The target was a GRAM domain-containing protein from Curtobacterium.

Target sequence: MGLGDAETVLARKNANFVIDEAAADAGLVRSIAAPGRFGMRRHEAAGGRLTLTPAVLWFRAHPFNVVRPTFGIPLDSIAELHDTSRNVSRQMQVVLQDGQRLTFVIWGVRAFIERIDQARAAL

Starting nanobody (VHH), numbered sequentially along the chain: QLQLVESGGGLVQAGGSMRLSCAASGTISKYEMGWHRQAPGKQRELVAKISGGILLFDDSVKGRFTISRDNTKNTVYLQMNSLKVEDTAVYYCAAKGPSGDEYDYWGQGTQVTVSS

Predicted starting complex, target first:
Amino acid sequence: MGLGDAETVLARKNANFVIDEAAADAGLVRSIAAPGRFGMRRHEAAGGRLTLTPAVLWFRAHPFNVVRPTFGIPLDSIAELHDTSRNVSRQMQVVLQDGQRLTFVIWGVRAFIERIDQARAAL
Amino acid sequence: QLQLVESGGGLVQAGGSMRLSCAASGTISKYEMGWHRQAPGKQRELVAKISGGILLFDDSVKGRFTISRDNTKNTVYLQMNSLKVEDTAVYYCAAKGPSGDEYDYWGQGTQVTVSS
Repeated sequence: MGLGDAETVLARKNANFVIDEAAADAGLVRSIAAPGRFGMRRHEAAGGRLTLTPAVLWFRAHPFNVVRPTFGIPLDSIAELHDTSRNVSRQMQVVLQDGQRLTFVIWGVRAFIERIDQARAAL
Repeated sequence: QLQLVESGGGLVQAGGSMRLSCAASGTISKYEMGWHRQAPGKQRELVAKISGGILLFDDSVKGRFTISRDNTKNTVYLQMNSLKVEDTAVYYCAAKGPSGDEYDYWGQGTQVTVSS
């Protein structure tokens, strides 16, 4: 598995990071949203950008958000990628190996999942 | 009784890069692994961690540092790029067990000095 050498940007995409209240009891979501903060507990989202590299899917919130998480999802920590779009809301869900889930609103969900799956296969 | 040993520190010029390694005496795949640093006269601060299968960073280093783990070698890495004089500190590797609330296992630290 390539570590530390995978700095090439394979894709970028604007995204809203969504806190799924059903999964909000996980320490993961709390760690992302900053300690004890509560602005996303009402299904709020943080707008930002997803950046795909050969090893990590990065999210960086835009600076105008009140909550501005920046975090990385190592591609080998991803168990499943799902198109969970609802009505007009285009959603991608990332399921981690430990079962925890992250939800992003993005345009072009299936195409972006294909890009991520291609990068995962090259691991 | 997990033991952690840091290596890779030293002197580097501002703008340079350095990679720290943290070798563990046992399996680390279920631990939250983190890098902390302590500059002279300051409190120790978390710099980066691997938690719940994701990478998290302090705002002061985001975009410049990255953290990775090699479970086959029981080793955690901190890649530091675009180093600043303010990054000068002793860097510690630490581990928090799956049921723990605090980092219970600490290395002895490795000095990183960034010269202008």

None of these binders was made or assayed, so all structures and binding effects are predictions.

## Variant 1: p.Gly52Ser

Gly52, in the binder's CDR2, only grazed the target's Leu28, Leu96, Asp98 and Gln100. With p.Gly52Ser, predicted binding was stronger than for the starting design. The serine rested against target Leu28 and hydrogen-bonded to Asp98 and Gln100, so its hydroxyl probably supplied a partner for these polar groups while adding little bulk. The mutation was carried forward.

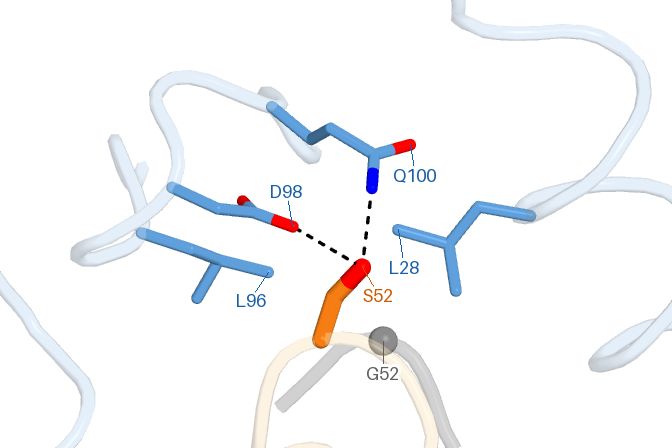
Close-up of p.Gly52Ser, with the old residue in gray, the new side chain in orange and target Leu28, Leu96, Asp98 and Gln100 in blue. Throughout, dashed lines are the polar contacts of just the one model drawn; some don't hold up in repeat predictions, and the text doesn't count them.

## Variant 2: p.Ser51Arg

The mutation p.Ser51Arg lengthened a CDR2 residue that had only marginal contact with target Leu28. The variant ranked higher and became the best design so far. Arg51 lay against target Gly27 and Leu28, and the binder repositioned. Its Glu32 and Lys49 gained hydrogen bonds to target Ser31, and its Ile54 reached target Ile32, while its Gly53 lost a backbone hydrogen bond to target Ser77. Both arginine's reach and the new pose may have contributed.

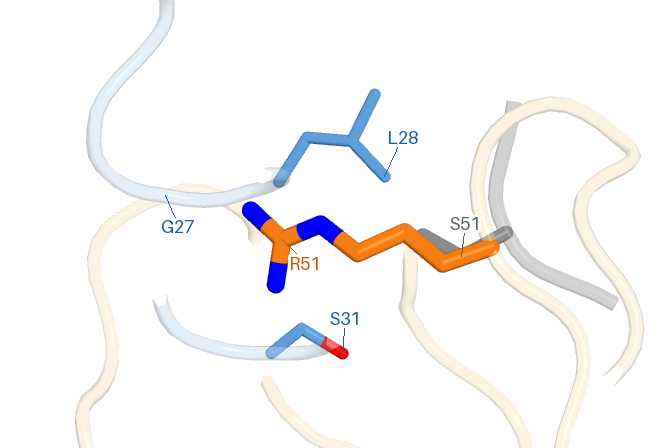
The site of p.Ser51Arg, with target Gly27, Leu28 and Ser31.

## Variant 3: p.Gly53Arg

Gly53 in CDR2 brushed the target's Gly72, Pro74 and Ser77. After p.Gly53Arg, predicted affinity decreased sharply, and glycine was retained. The arginine packed against target Ser77 and binder Arg51 gained a salt bridge to target Asp25, but binder Ile54 lost touch with target Leu102. These changes hardly explained so large a drop; perhaps the loop, with these neighbors, accommodated arginine poorly.

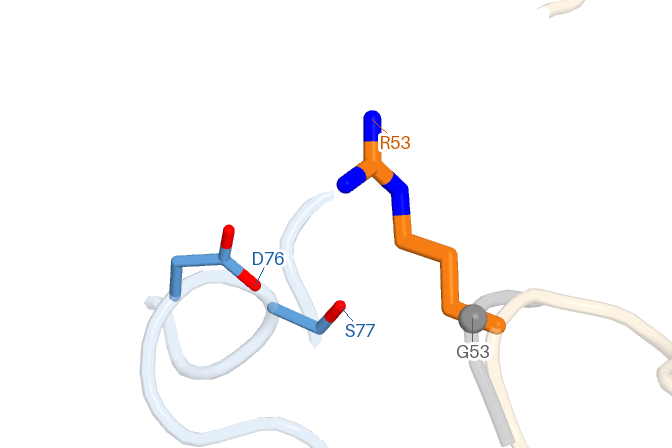
Target Asp76 and Ser77 beside p.Gly53Arg.

## Variant 4: p.Ser52Phe

With p.Ser52Phe, an aromatic ring replaced the CDR2 serine that touched target Leu28 and hydrogen-bonded to Asp98 and Gln100. The variant ranked far lower than the best design so far and was dropped. The binder could no longer be placed reliably on the target. Phenylalanine cannot replace the hydroxyl's hydrogen bonds and was probably too bulky for the site.

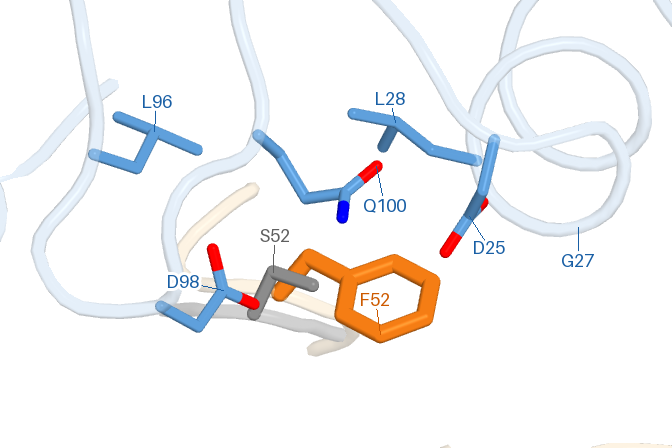
Close-up of p.Ser52Phe among target Asp25, Gly27, Leu28, Leu96, Asp98 and Gln100.

## Variant 5: p.Leu55Phe

Leu55 in CDR2 contacted target Leu3 and Pro74, and its backbone hydrogen-bonded to that of target Gly72. Predicted binding was weaker with p.Leu55Phe, so leucine stayed. The phenylalanine kept the backbone bond and lay against target Val56, Trp58, Gly72 and Pro74. This plausible-looking packing did not explain the loss, a reminder that broader contact need not improve a design.

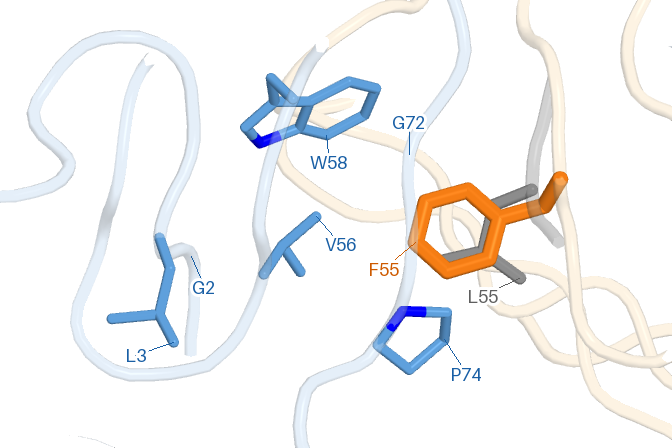
The mutation p.Leu55Phe, with target Gly2, Leu3, Val56, Trp58, Gly72 and Pro74.

## Variant 6: p.Leu56Asn

The binder's Leu56, also in CDR2, leaned on target Phe71, and p.Leu56Asn exchanged it for a polar residue of similar size. Predicted affinity decreased greatly, and the mutation was not kept. No dependable binding arrangement emerged. An amide is costly to remove from water and was probably a poor partner for this nonpolar surface.

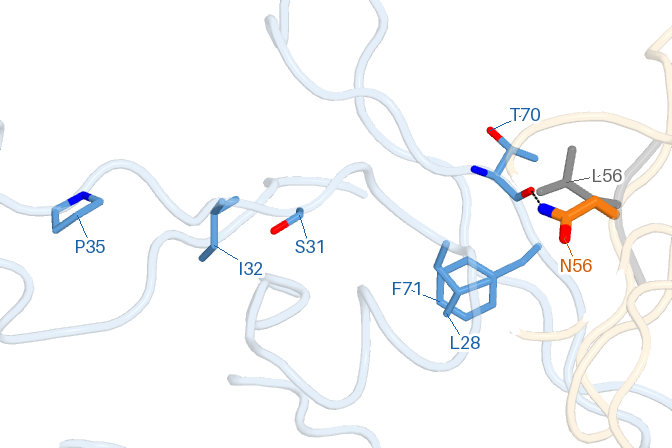
View of p.Leu56Asn near target Leu28, Ser31, Ile32, Pro35, Thr70 and Phe71.

## Variant 7: p.Ile54Asp

Ile54 in CDR2 sat in a hydrophobic pocket formed by the target's Leu28, Ile32, Phe71, Ile73, Leu96 and Leu102. Introducing a charge through p.Ile54Asp made predicted binding much weaker, and isoleucine remained. The binder's position became uncertain. The likely cause was lost hydrophobic packing, together with the cost of burying a carboxylate among side chains unable to hydrogen-bond with it.

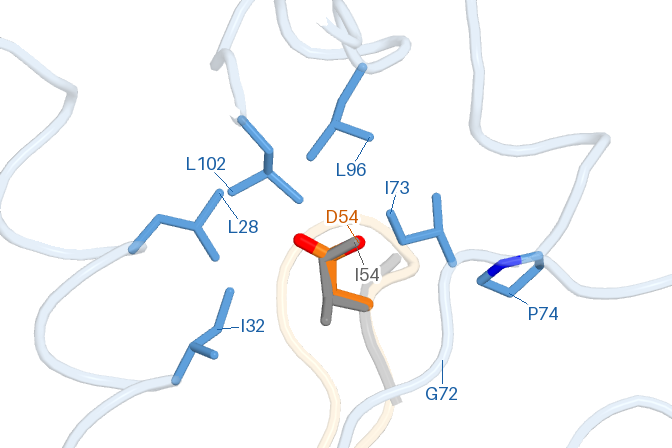
The p.Ile54Asp variant laid onto the earlier design's pose, with target residues including Leu28, Ile32, Ile73, Leu96 and Leu102.

## Variant 8: p.Ser52His

The mutation p.Ser52His put a polar ring in place of the CDR2 serine that contacted target Leu28, Asp98 and Gln100. This variant ranked lower and was set aside. Histidine still hydrogen-bonded to target Asp98 and Gln100, but the pose moved. Binder Glu32 and Lys49 lost their hydrogen bonds to target Ser31, although binder Arg51 gained one. The larger residue seemed to satisfy its own partners at the expense of the fit nearby.

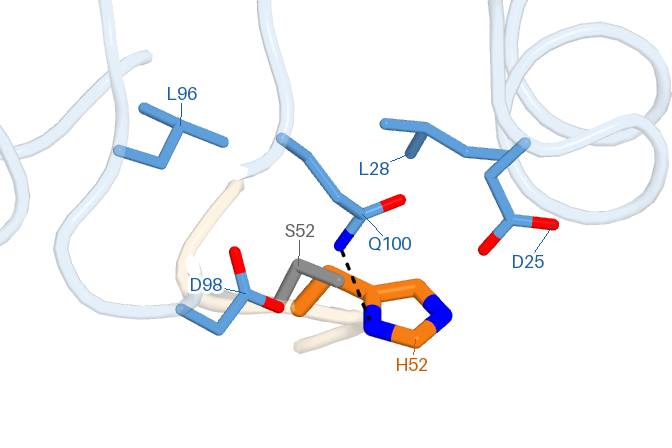
Target Asp25, Leu28, Leu96, Asp98 and Gln100 around p.Ser52His.

## Variant 9: p.Glu32Asp

Glu32, in the binder's CDR1, hydrogen-bonded to Ser31 on a target helix. Shortening it with p.Glu32Asp decreased predicted affinity, so glutamate was kept. Aspartate made no lasting contact with the target. The binder shifted, and its Lys49 also let go of target Ser31, while its Arg51 bonded there instead. Since the charge was unchanged, reach was probably what mattered.

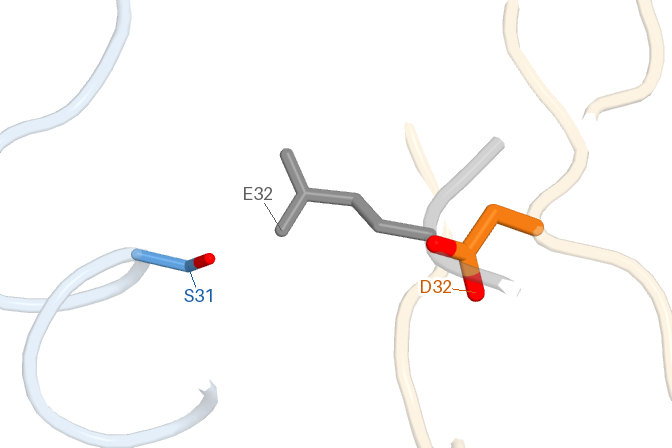
Close-up of p.Glu32Asp and target Ser31.

## Variant 10: p.Leu56Pro

In p.Leu56Pro, proline replaced the CDR2 leucine lying against target Phe71. Predicted binding was far weaker, and the best design so far stood. The modelled complex was too uncertain to interpret. Proline offers less nonpolar reach and constrains the backbone, which may have disturbed the adjacent pairing of binder Leu55 with target Gly72.

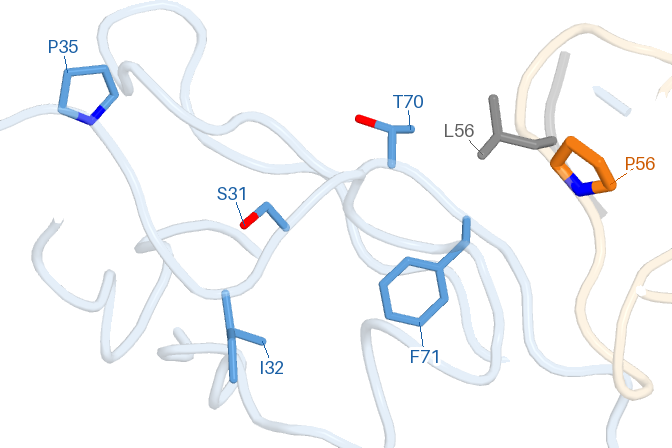
The site of p.Leu56Pro, with target Ser31, Ile32, Pro35, Thr70 and Phe71.

## Variant 11: p.Ile54Phe

The mutation p.Ile54Phe enlarged the CDR2 residue nestled among target Leu28, Phe71, Leu96 and their nonpolar neighbors. The variant ranked much lower and was discarded. It gave no trustworthy placement of the binder. Hydrophobicity alone was apparently insufficient, and the rigid ring probably did not fit the pocket.

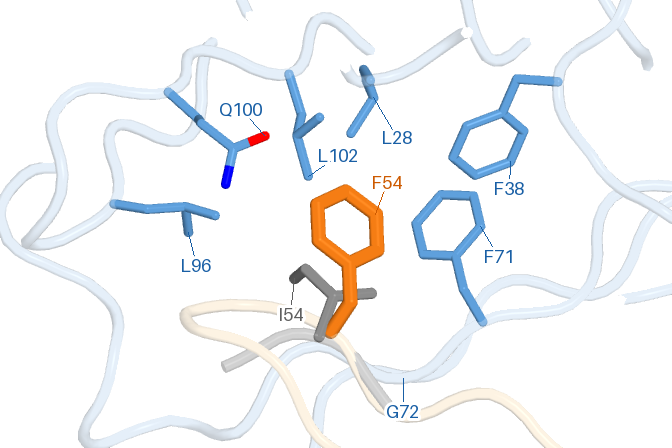
View of p.Ile54Phe with target residues including Leu28, Phe38, Phe71, Leu96 and Leu102.

## Variant 12: p.Glu32Met

With p.Glu32Met, the CDR1 residue that hydrogen-bonded to target Ser31 kept roughly its length but lost its carboxylate. A large decrease in predicted affinity followed, and glutamate stayed. How the binder would sit was left unresolved. Taken with the aspartate variant, this suggested that the position needed both reach and a good hydrogen-bond acceptor.

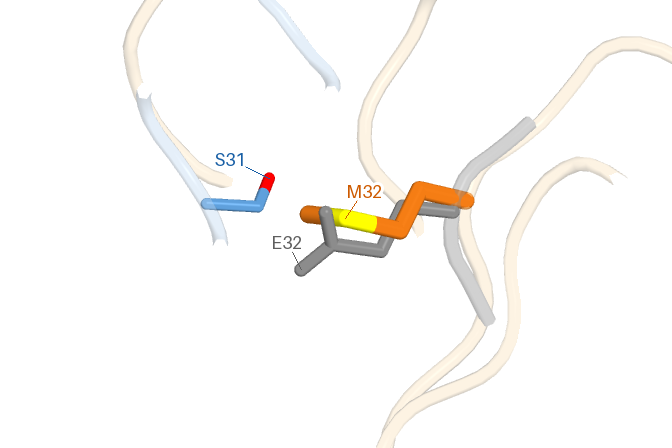
Target Ser31 shown with p.Glu32Met.

## Variant 13: p.Arg51Val + p.Leu55Ser + p.Leu56His

The combination p.Arg51Val + p.Leu55Ser + p.Leu56His changed several CDR2 contacts at once. Arg51 had touched target Gly27 and Leu28; Leu55 had met target Leu3, Gly72 and Pro74; and Leu56 had rested on target Phe71. Predicted binding was much weaker, and none of the mutations was adopted. No reliable complex was obtained. Exchanging leucines for polar residues and shortening the arginine may all have cost packing, but their effects could not be separated.

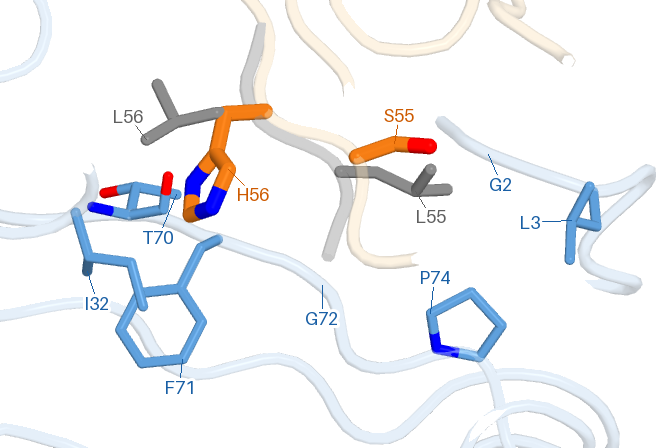
The mutations p.Leu55Ser + p.Leu56His laid onto the earlier design's pose, with target residues including Leu3, Ile32, Phe71, Gly72 and Pro74.

## Variant 14: p.Ile54Leu

Ile54 of CDR2, which contacted target Leu28, Ile32, Phe71, Ile73, Leu96 and Leu102, was exchanged for its isomer in p.Ile54Leu. The variant ranked far lower and was not retained. Leucine stayed in the pocket but missed target Ile32 and Phe71. In the altered pose, binder Glu32 and Lys49 lost hydrogen bonds to target Ser31, and binder Ser52 left target Leu28. With size and hydrophobicity nearly unchanged, branching at the beta carbon appeared to be important.

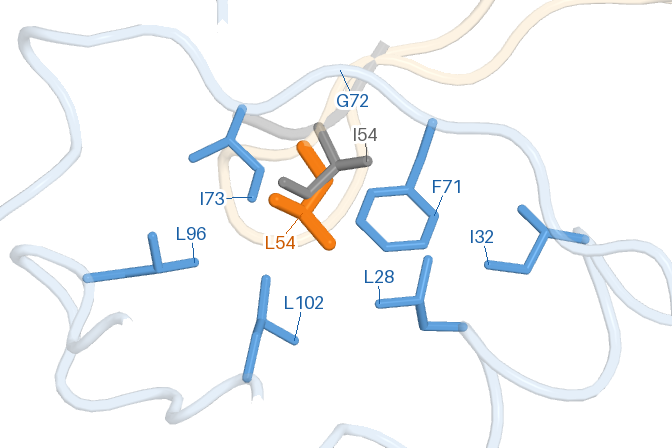
Close-up of p.Ile54Leu among target Leu28, Ile32, Phe71, Gly72, Ile73, Leu96 and Leu102.

## Variant 15: p.Leu56Ile

The reverse exchange, p.Leu56Ile, altered the CDR2 leucine in contact with target Phe71. Predicted affinity increased, making this the best design so far. Ile56 settled against the target helix at Ser31 and Ile32. As the binder moved, its Lys49 packed against target Ser31 and its Arg51 formed a salt bridge with target Asp25, though its Ile54 lost target Leu102. Isoleucine probably preserved the nonpolar character while presenting a shape better suited to the helix.

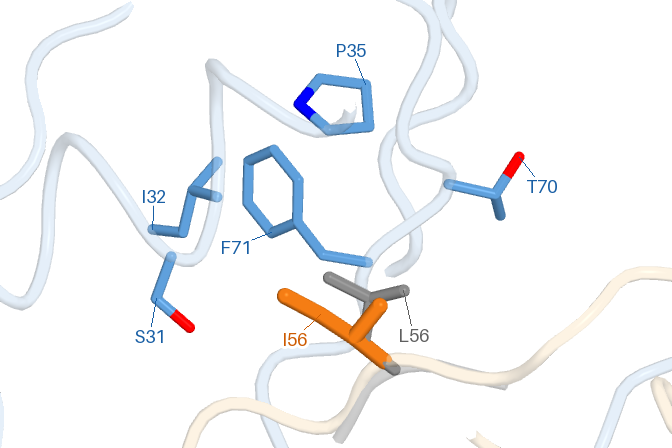
The mutation p.Leu56Ile beside target Ser31, Ile32, Pro35, Thr70 and Phe71.

## Variant 16: p.Ile54His

Ile54 in CDR2 now touched target Leu28, Phe71, Ile73 and Leu96. With p.Ile54His, predicted binding was far weaker, so isoleucine was kept. The binder found no well-defined position. A flat, polar imidazole probably matched neither the shape nor the chemistry of the pocket.

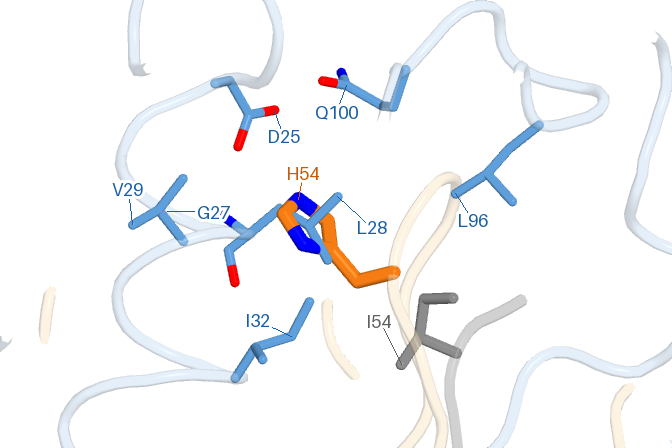
The p.Ile54His variant laid onto the earlier design's pose, with target residues including Leu28, Val29, Ile32, Leu96 and Gln100.

## Variant 17: p.Leu55Val

The mutation p.Leu55Val trimmed the CDR2 residue that touched target Pro74 and paired with the backbone of target Gly72. Predicted affinity was essentially unchanged, and the best design so far kept leucine. Valine preserved the backbone bond and contacted target Trp58, Gly72 and Pro74. However, binder Arg51 lost its salt bridge to target Asp25, and binder Ile56 parted from target Ile32. The gains and losses may have cancelled.

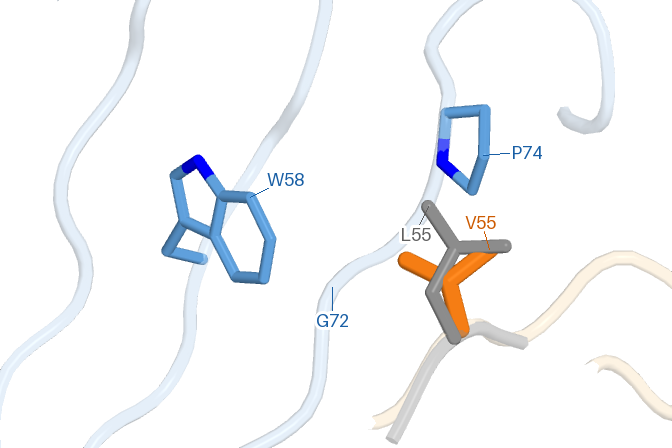
View of p.Leu55Val with target Trp58, Gly72 and Pro74.

## Variant 18: p.Glu32Asp

In the design carrying Ile56, p.Glu32Asp shortened the CDR1 glutamate, which still hydrogen-bonded to target Ser31. The variant ranked lower and was dropped. Aspartate again had no stable target partner. Binder Asp59 gained a salt bridge to target Arg68, but binder Arg51 and Asp101 lost theirs to target Asp25 and Arg30, respectively, and binder Ile54 left target Leu28. The same result in another background supported the inference that glutamate's length mattered.

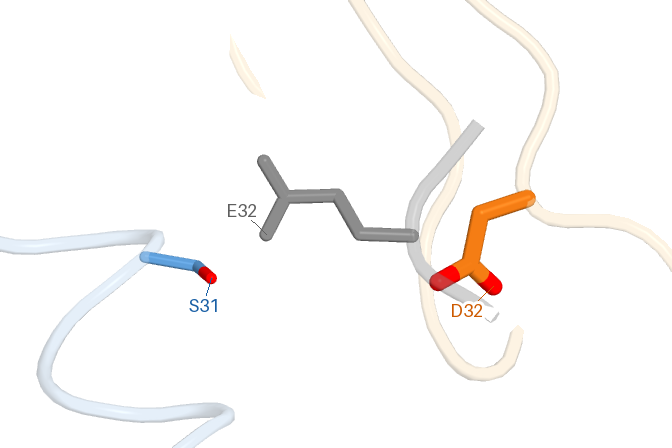
The site of p.Glu32Asp, with target Ser31.

## Variant 19: p.Gly53Arg + p.Ile54Val + p.Leu55Tyr

Consecutive CDR2 residues changed in p.Gly53Arg + p.Ile54Val + p.Leu55Tyr. Gly53 had skimmed target Gly72, Pro74 and Ser77; Ile54 had contacted target Leu28, Phe71, Ile73 and Leu96; and Leu55 had met target Gly72 and Pro74. Predicted binding was stronger, and the whole set was carried forward.

Arg53 lay against target Asp76 and Ser77, forming a salt bridge with that aspartate and a hydrogen bond to its backbone. Val54 held on to target Leu28 and Phe71, while Tyr55 covered target Trp58, Gly72 and Pro74 and kept the backbone bond. The pose shifted, pairing the backbones of binder Phe57 and target Thr70 and bringing binder Lys62 against target Arg60. Binder Asp59 gained a salt bridge to target Arg68, while binder Arg51 lost the one to target Asp25.

No single mutation could be credited. Alone, in an earlier background, p.Gly53Arg had ranked far lower, and phenylalanine at binder position 55 had ranked lower. Possibly the smaller, still beta-branched valine let the loop settle where its larger neighbors could be useful.

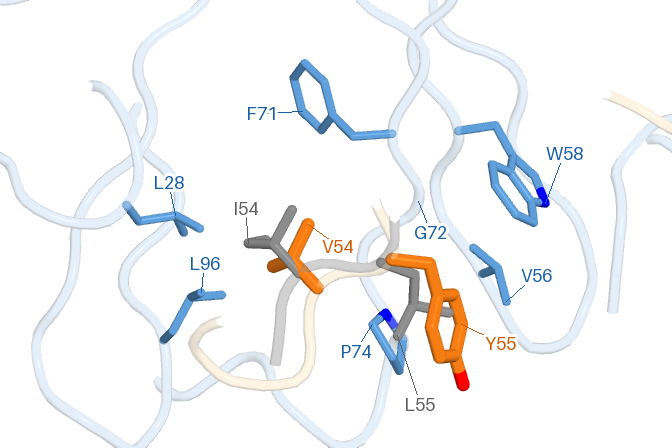
Close-up of p.Ile54Val + p.Leu55Tyr with target Leu28, Val56, Trp58, Phe71, Gly72, Pro74 and Leu96.

## The final design

Variant 19 was the best overall and ranked far higher than the starting nanobody, with a confidently predicted interface. It carried p.Ser51Arg + p.Gly52Ser + p.Gly53Arg + p.Ile54Val + p.Leu55Tyr + p.Leu56Ile.

Final sequence: QLQLVESGGGLVQAGGSMRLSCAASGTISKYEMGWHRQAPGKQRELVAKIRSRVYIFDDSVKGRFTISRDNTKNTVYLQMNSLKVEDTAVYYCAAKGPSGDEYDYWGQGTQVTVSS

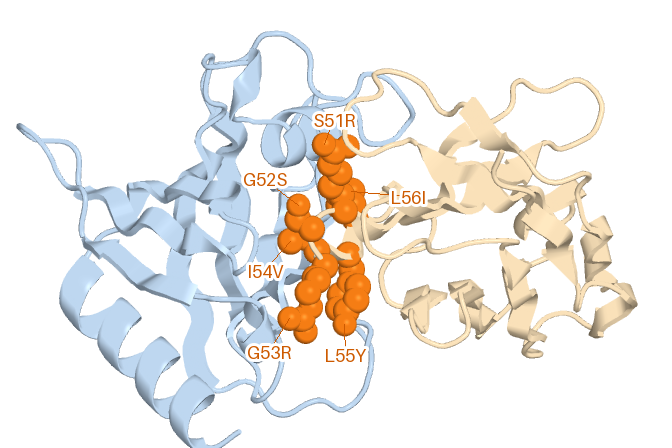
The whole final complex, with the target in pale blue, the binder in pale orange and side chains that differ from the start as orange spheres.

## What the target wanted from a binder

The predictions favored an interface carried by CDR2, with a closely fitted nonpolar center. Binder position 54 called for a beta-branched aliphatic residue against target Leu28 and Phe71: isoleucine, or valine within the final combination. Position 56 did best with isoleucine against target Ile32. Position 55 was more tolerant, its backbone pairing with target Gly72 persisting with leucine, valine, phenylalanine or tyrosine.

Around this center, the predictions favored polar residues of suitable length: a small Ser52 facing target Asp98, a long Arg51 along target Leu28, and Glu32 reaching target Ser31 alongside the binder's unmutated Lys49. Binder Arg53, facing target Asp76, and Tyr55, facing target Trp58, were favored only as a set with Val54.

The binder mutations to avoid, by these predictions, were aspartate, aromatic rings or even leucine at 54, asparagine or proline at 56, bulky rings at 52, and a shorter or nonpolar residue at 32. Arginine at 53 and phenylalanine at 55 were also disfavored as single mutations, so positions 53 to 55 were best judged together.